# Mutating an antibody Fv against a bacterial Pleckstrin homology domain-containing protein

Target, a bacterial Pleckstrin homology domain-containing protein: MGLLDSLLGNASEVNLEELADELGPILADNEELHLAYKLIRDMFVFTNKRLILIDKQGLTGKKVSYHSIPYKAITHFEVETAGRFDMDSELKLWISGQDKPLVKELKKGTDVVGIQKTIANFML

Starting Fv, with heavy and light chains each numbered sequentially: VH: EVQLVESGGGLVQPGGSLRLSCAASGFTFVIYYMHWVRQAPGKGLEWVASIIPIIDSTSYADSVKGRFTISADTSKNTAYLQMNSLRAEDTAVYYCARAVAPWKKGKGFVYFIDYWGQGTLVTVSS VL: DIQMTQSPSSLSASVGDRVTITCRASQSIGNRLAWYQQKPGKAPKLLIYSASTLQSGVPSRFSGSRSGTDFTLTISSLQPEDFATYYCQQGSFSTMRMTFGQGTKVEIK

Predicted complex (target, then binder):
């Protein structure tokens, strides 16, 4: 059972070595892994080339989506929270060429400040 | 062309403080793991501290924990090492270093330093 | 922490000799090992990463190999510019920590 298989459950610290080994086959040659954030059903993976959103889908979470987003395609983002970033939050990412934003729920315990800083630094 | 330029080394008395700087250029500073590695005269390489500038996450060798602080100013593409309560055994050349973890087909990932600065000498002596 | 035991601590060799340096990890690290060359008064220079991948610009006389937790740097025919100190290194993303071997000084016989 690898790290990607354990995306169901509470947010936890990501073991980057395990993630690197599991994602290697879908990475370009010489693509560099920089940061990852694990959520309940989702993971945000930041490389030197792209943001990869990994999302377990369906009732059992057995179907997995890998959404590769070039940083230049992110036009803006929004985080909405109940007054504090250590509470539940909602992230919206607007991607060039798409009318509706990607919406991700960030449960209590998620590093919402870190995710915002990371997106901003890669985007800008 | 990746460049790392250390500065701020010098002679300091035991118990004193010194701040080292590492000016980075030629790459997107904020997304790279940065390290300080030191080498005492005639000795081997010793890792000192690490930072991920984008989220300000840090790690320290046990020998310096509580005395040294690594930091970064992303607006200046510069990493810093604040060294307090200096001891004679802290005498060394201090290198700034950039680390990467590329994926290689058939090999996997490795976390290693691909670029080093020239080093700056810190001498702790009465 | 993962310990890296490097041997020998020094060796003497002549130009043209085959030189072998070894490094042992205290636990499995896969291919997550790099080799550096350092000449006196200079910063270290990356030679090999991923145990056996030669860095761009490094002469083909350098090679690396792995057998379990044992790693070998080989210089097939030693040149005058190869007299230096060599270090192995492993690092961890998760902890952001690194460990270097003690170094091997290659000297003129």
């Amino acid at each position: 059972m690898g790290l990607l298989d354990s995306l169901l459950g509470n947010a936890s610290e990501v073991n980057l070595e395990e993630l690197a080994d599991e994602l290697g086959p879908i990475l370009a040659d010489n693509e560099e892994l920089h940061l990852a954030y694990k959520l309940i059903r989702d993971m945000f993976v930041f490389t030197n080339k792209r943001l990869i959103l990994i999302d377990k889908q369906g009732l059992t979470g057995k179907k997995v989506s890998y959404h590769s987003i070039p940083y230049k395609a992110i036009t803006h983002f929004e985080v909405e929270t109940a007054g504090r970033f250590d509470m539940d939050s909602e992230l919206k990412l607007w991607i060039s060429g798409q009318d509706k934003p990607l919406v991700k729920e960030l449960k209590k315990g998620t590093d919402v400040v870190g995710i915002q800083k990371t997106i901003a630094n890669f985007m800008l | 062309e990746v460049q790392l330029v250390e500065s701020g080394g010098g002679l300091v008395q035991p118990g004193g403080s010194l701040r080292l700087s590492c000016a980075a250029s030629g790459f997107t500073f904020v997304i790279y793991y940065m390290h300080w590695v030191r080498q005492a005269p005639g000795k081997g390489l010793e890792w000192v501290a690490s930072i991920i500038p984008i989220i300000d996450s840090t790690s320290y060798a046990d020998s310096v924990k509580g005395r040294f602080t690594i930091s970064a100013d992303t607006s200046k593409n510069t990493a810093y090492l604040q060294m307090n309560s200096l001891r004679a055994e802290d005498t060394a050349v201090y290198y700034c270093a950039r680390a990467v973890a590329p994926w290689k087909k058939g090999k996997g990932f490795v976390y290693f330093i691909d670029y080093w600065g020239q080093g700056t000498l810190v001498t702790v002596s009465s | 922490d993962i310990q890296m035991t490097q041997s020998p601590s020094s060796l003497s060799a002549s130009v043209g000799d085959r030189v072998t340096i070894t490094c042992r990890a205290s636990q499995s690290i896969g291919n997550r090992l790099a080799w550096y060359q350092q000449k006196p008064g200079k910063a270290p220079k990356l030679l090999i990463y991923s145990a056996s991948t030669l860095q761009s610009g490094v002469p083909s006389r350098f090679s690396g190999s792995r057998s379990g937790t044992d790693f070998t740097l080989t210089i097939s025919s030693l040149q005058p510019e190869d007299f230096a100190t060599y270090y192995c290194q492993q690092g961890s993303f998760s902890t952001m920590r690194m460990t270097f071997g003690q170094g091997t000084k290659v000297e003129i016989k």

All structures and binding outcomes here are computed predictions, not measurements.

## 1. Heavy I54K

Is heavy I54K bad news for binding? Yes, predicted binding suffers badly. In the starting design, which is the first baseline, this CDR-H2 isoleucine rests against target L35, T118 and N121. The mutant cannot be placed reliably on the target, possibly because lysine brings a charge into a partly nonpolar patch. I54 stays.

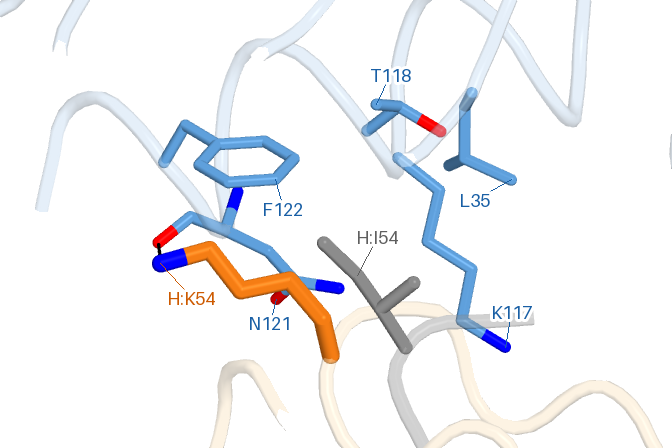
Heavy I54K, with the old side chain gray, the new one orange and target residues, including L35, T118 and N121, blue. The close-ups each come from a single predicted structure, whose polar contacts are dashed; the description keeps to bonds found in a majority of the models.

## 2. Heavy I31G

Gain, loss or no change from heavy I31G? A predicted loss. In CDR-H1, I31 touches target H34 and F122, and its backbone hydrogen-bonds to H34. The mutant's position is uncertain, but glycine removes the side chain and may loosen the loop. The baseline stands.

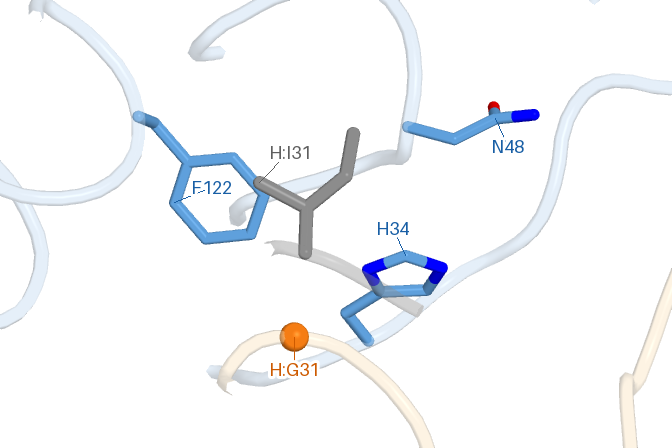
Heavy I31G beside target H34, N48 and F122.

## 3. Heavy F109W and light F93K

What do heavy F109W and light F93K together mean for target engagement? Weaker engagement is predicted, so neither is kept. Heavy F109 in CDR-H3 lies against target A20 and L27. Light F93 in CDR-L3 meets target L16 and hydrogen-bonds to E17 through its backbone.

No dependable structure emerges for the mutant. Tryptophan may crowd its site, or lysine may suit a leucine neighbor poorly, but their effects cannot be separated.

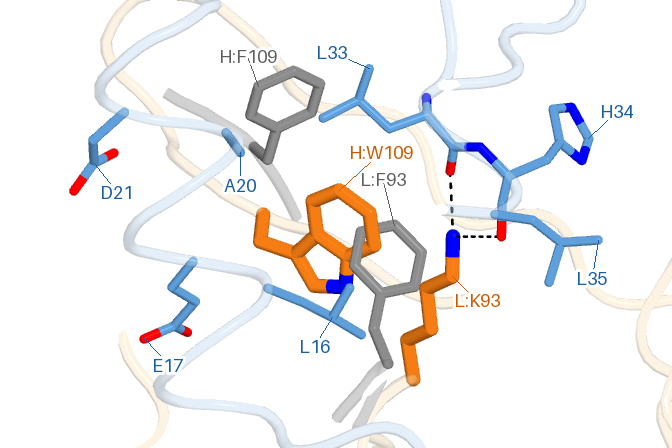
Light F93K and heavy F109W near target L16, E17, A20 and L33.

## 4. Heavy Y33S and heavy I54V

Do heavy Y33S and I54V spell trouble for binding? Yes, modelled binding suffers, and both are dropped. Y33 in CDR-H1 hydrogen-bonds to the backbone of target H34, while I54 sits against target L35, T118 and N121. Both replacements are smaller and might fall short of these partners, though the mutant has no trustworthy placement and either could be responsible.

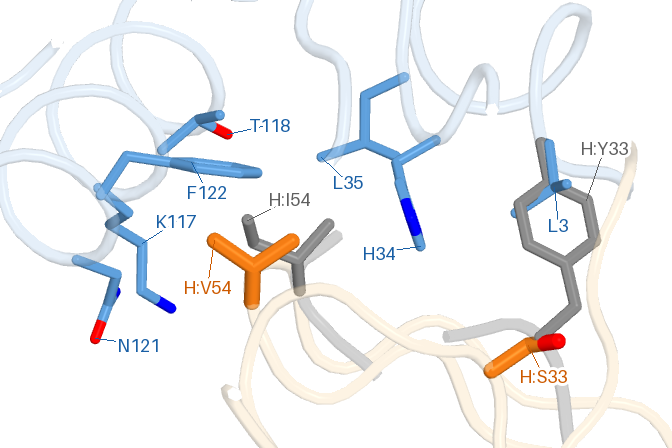
Heavy I54V and Y33S with target H34, L35, T118 and N121.

## 5. Heavy I31R

Does heavy I31R bring a gain, a loss or no change? Essentially no predicted change. Arginine trades isoleucine's contacts for hydrogen bonds to the backbone of target N48 and F122. The Fv shifts: heavy Y32 leaves target H34, heavy I54 leaves target L35, and light F93 loses its backbone bond to target E17. The new bonds may just offset these losses, and the baseline keeps I31.

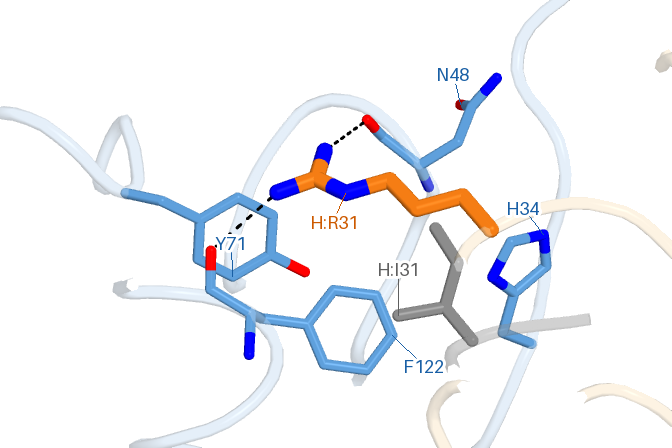
Heavy I31R among target H34, N48, Y71 and F122.

## 6. Heavy F109Y and light S92Y

How should engagement respond to heavy F109Y with light S92Y? It is expected to strengthen. Heavy Y109 keeps target A20, gives up L27, and both touches and hydrogen-bonds to E17. In CDR-L3, light Y92 replaces serine's hydrogen bond to target E17 with packing against that residue.

Fuller coverage of E17 may explain the gain, but this mutant cannot tell which tyrosine matters. Both enter the new baseline.

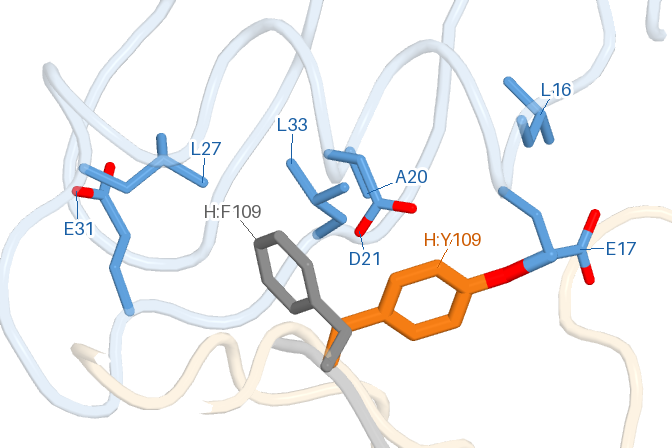
Heavy F109Y near target E17, A20 and L27.

## 7. Light R32N

Is light R32N bad news for binding? No, the prediction is neutral. In CDR-L1, R32 leans on target E17 and forms a salt bridge with D21. Asparagine makes no lasting contact, and heavy Y109 also loses touch with target A20. The salt bridge therefore seems dispensable, perhaps because water competes for those charges. R32 remains in the baseline.

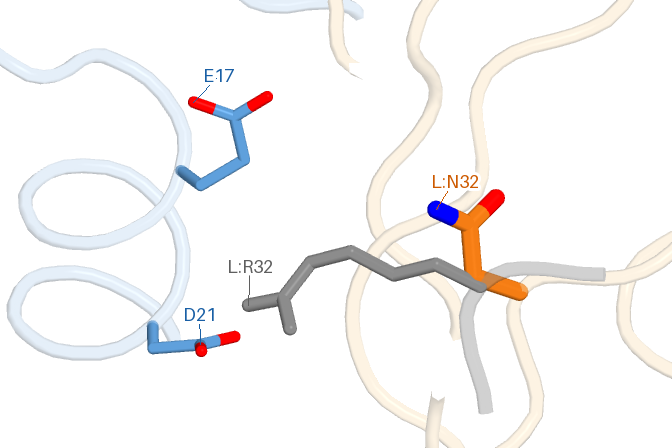
Light R32N opposite target E17 and D21.

## 8. Light R32Y

Gain, loss or no change from light R32Y? A large predicted loss, so the mutation is dropped. The Fv no longer settles convincingly on the target. Losing arginine's contacts with target E17 and D21 is unlikely to be the whole reason, since asparagine loses them at no apparent cost. More plausibly, a bulky, rigid ring fits poorly here.

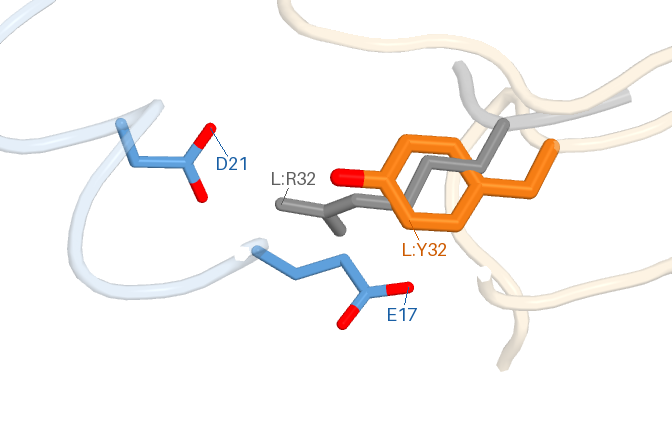
Light R32Y beside target E17 and D21.

## 9. Heavy Y33D

What does heavy Y33D do to target engagement? The prediction is weaker engagement. Aspartate loses the hydrogen bond to the backbone of target H34 and finds no stable partner. Heavy K104 also loses its hydrogen bond to target N30. A short, acidic side chain probably lacks the reach and the donor group that tyrosine offers, and Y33 stays.

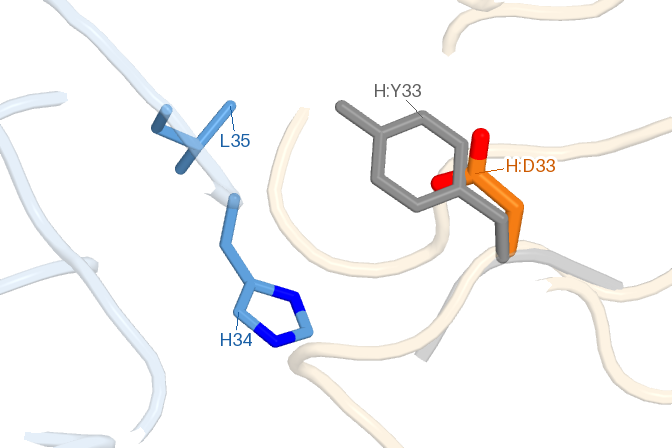
Heavy Y33D next to target H34 and L35.

## 10. Heavy I54F and heavy K105L

Do heavy I54F and K105L hurt binding? Yes, computed binding falls sharply, and neither is kept. In this baseline, I54 nestles among target L35, K117, T118 and N121, while K105 in CDR-H3 hydrogen-bonds through its backbone to target D29.

The mutant's contacts cannot be read with confidence. Phenylalanine may be too large for its niche, and leucine removes a positive charge near an acidic loop. Either or both could contribute.

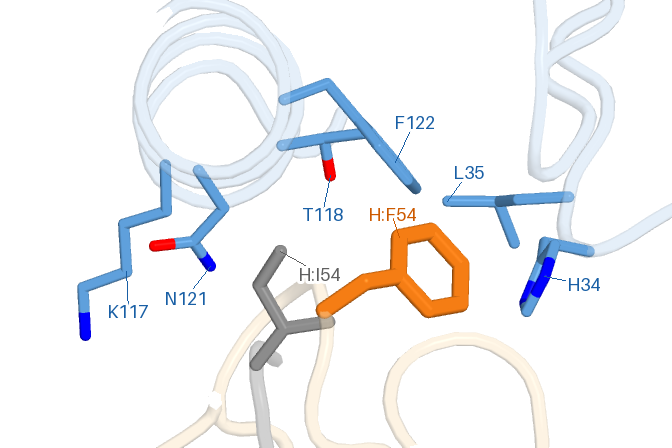
Heavy I54F among target L35, K117, T118 and N121.

## 11. Heavy P102R

Is heavy P102R a gain, a loss or neither? A predicted gain. Arginine preserves this CDR-H3 position's contact with target N30 and adds a salt bridge to E32. Heavy K105 also comes to rest against target D29. Charge complementarity with this acidic loop is a likely reason, though releasing proline's backbone constraint may help too. R102 joins the baseline.

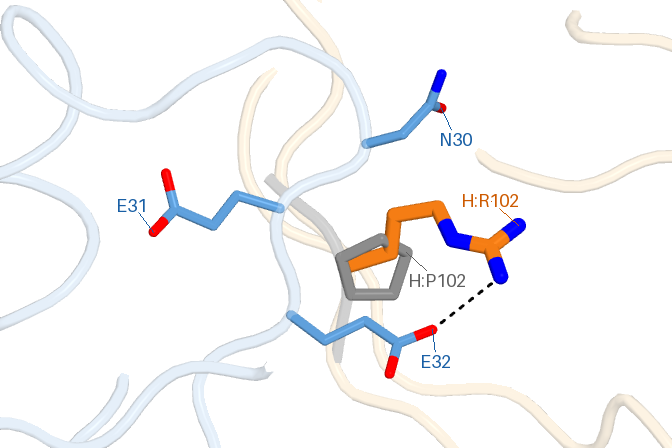
Heavy P102R alongside target N30, E31 and E32.

## 12. Heavy Y109F

What follows for engagement from heavy Y109F? Stronger engagement is predicted, and this reversion becomes the baseline. Before it, Y109 touches only target A20, its hydrogen bond to E17 having lapsed. Phenylalanine reaches A20, L27 and L33, a nonpolar patch that seems to prefer a ring without a hydroxyl.

Elsewhere, heavy R102 settles against target E32, heavy W103 hydrogen-bonds to the backbone of target G24, and light R32 regains a salt bridge with target D21. The result hints that light S92Y drives the gain in mutant 6, although P102R has since changed the surroundings.

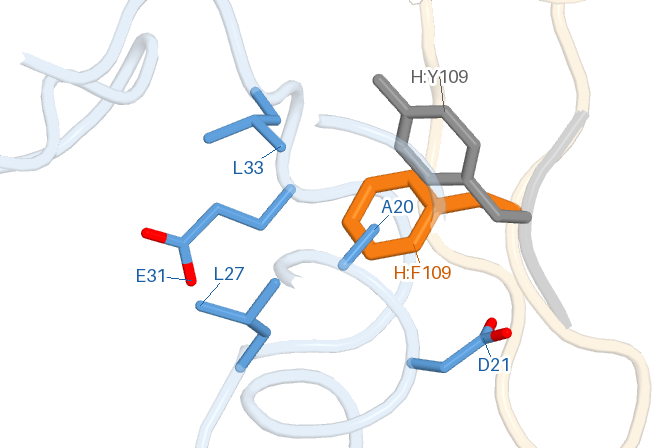
Heavy Y109F with target A20, L27 and L33.

## 13. Heavy V100T

Is heavy V100T bad news for binding? Yes, predicted binding suffers, so V100 stays. Threonine keeps this CDR-H3 position against target E32 and even adds a hydrogen bond to it, so the contacts do not explain the loss. Stripping water from the hydroxyl may cost more than the bond returns.

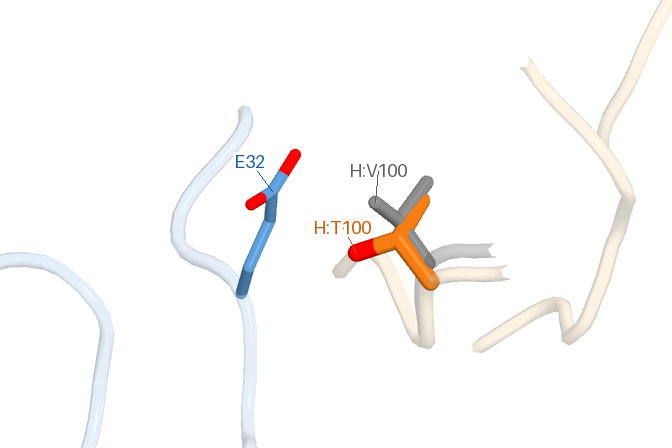
Heavy V100T next to target E32.

## 14. Heavy W103F

Gain, loss or no change from heavy W103F? No real change is predicted. In CDR-H3, phenylalanine retains the contacts with target G24 and L27 and the backbone-to-backbone bonds with N30 and E31. It loses tryptophan's hydrogen bond to G24 but touches A28, while heavy T28 gains contact with target N121. Either aromatic ring appears adequate, and the baseline keeps W103.

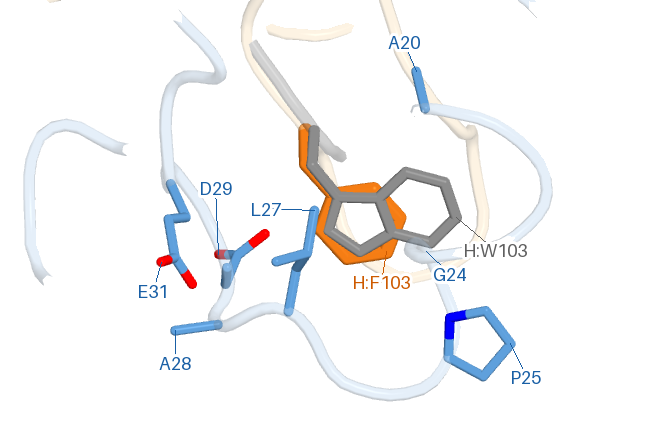
Heavy W103F near target G24, L27, A28 and E31.

## 15. Heavy T28K

How should engagement respond to heavy T28K? It is expected to stay about the same. In CDR-H1, T28 only grazes target N121, whereas lysine hydrogen-bonds to the backbone of N121, F122 and L124. Heavy Y32 gains a hydrogen bond to target E32 and heavy I54 reaches target F122, but heavy R102 loses its packing against E32. The added bonds bring no clear benefit, perhaps because pinning down a flexible lysine has a cost. T28 stays.

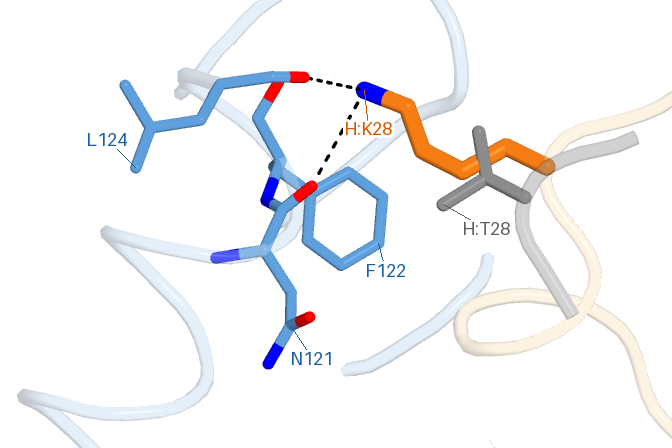
Heavy T28K beside target N121, F122 and L124.

## The final design and what this target wants

The best design overall is mutant 12, which differs from the start by heavy P102R and light S92Y. Its predicted binding is far better than the starting design's, and its interface is modelled with moderate confidence.

Final sequence: VH: EVQLVESGGGLVQPGGSLRLSCAASGFTFVIYYMHWVRQAPGKGLEWVASIIPIIDSTSYADSVKGRFTISADTSKNTAYLQMNSLRAEDTAVYYCARAVARWKKGKGFVYFIDYWGQGTLVTVSS VL: DIQMTQSPSSLSASVGDRVTITCRASQSIGNRLAWYQQKPGKAPKLLIYSASTLQSGVPSRFSGSRSGTDFTLTISSLQPEDFATYYCQQGYFSTMRMTFGQGTKVEIK

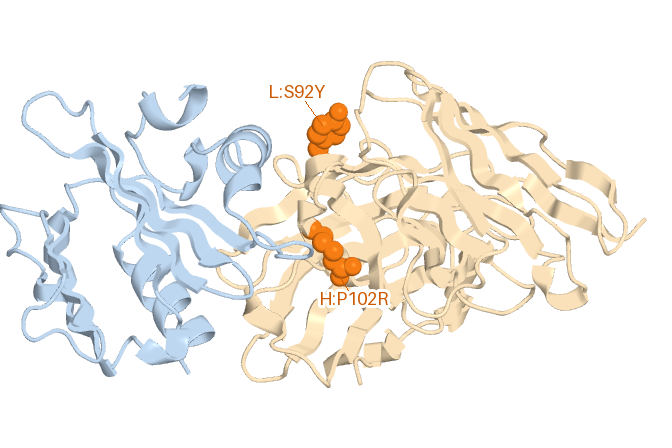
The whole final complex, with the target pale blue, the binder pale orange and the side chains that differ from the start as orange spheres.

The predictions favor a CDR-H3 that brings positive charge to the target's acidic loop, with heavy R102 at E32 and heavy K104 and K105 at D29. They also favor valine at heavy 100 and an aromatic ring, tryptophan or phenylalanine, at heavy 103. Phenylalanines at heavy 109 and light 93 cover the nonpolar patch of target L16, A20, L27 and L33, while light Y92 and S94 meet target E17. Around target H34, L35 and the C-terminal helix, the preferred residues are tyrosine at heavy 33, isoleucine at heavy 54 and a substantial side chain at heavy 31.

The predictions argue against lysine at heavy 54, glycine at heavy 31, aspartate at heavy 33, threonine at heavy 100 and tyrosine at light 32. Resizing heavy 54 or putting a charge at light 93 also looks risky, though that evidence comes only from paired mutations. Overall, they favor matched charge and snug nonpolar packing over simply adding hydrogen bonds.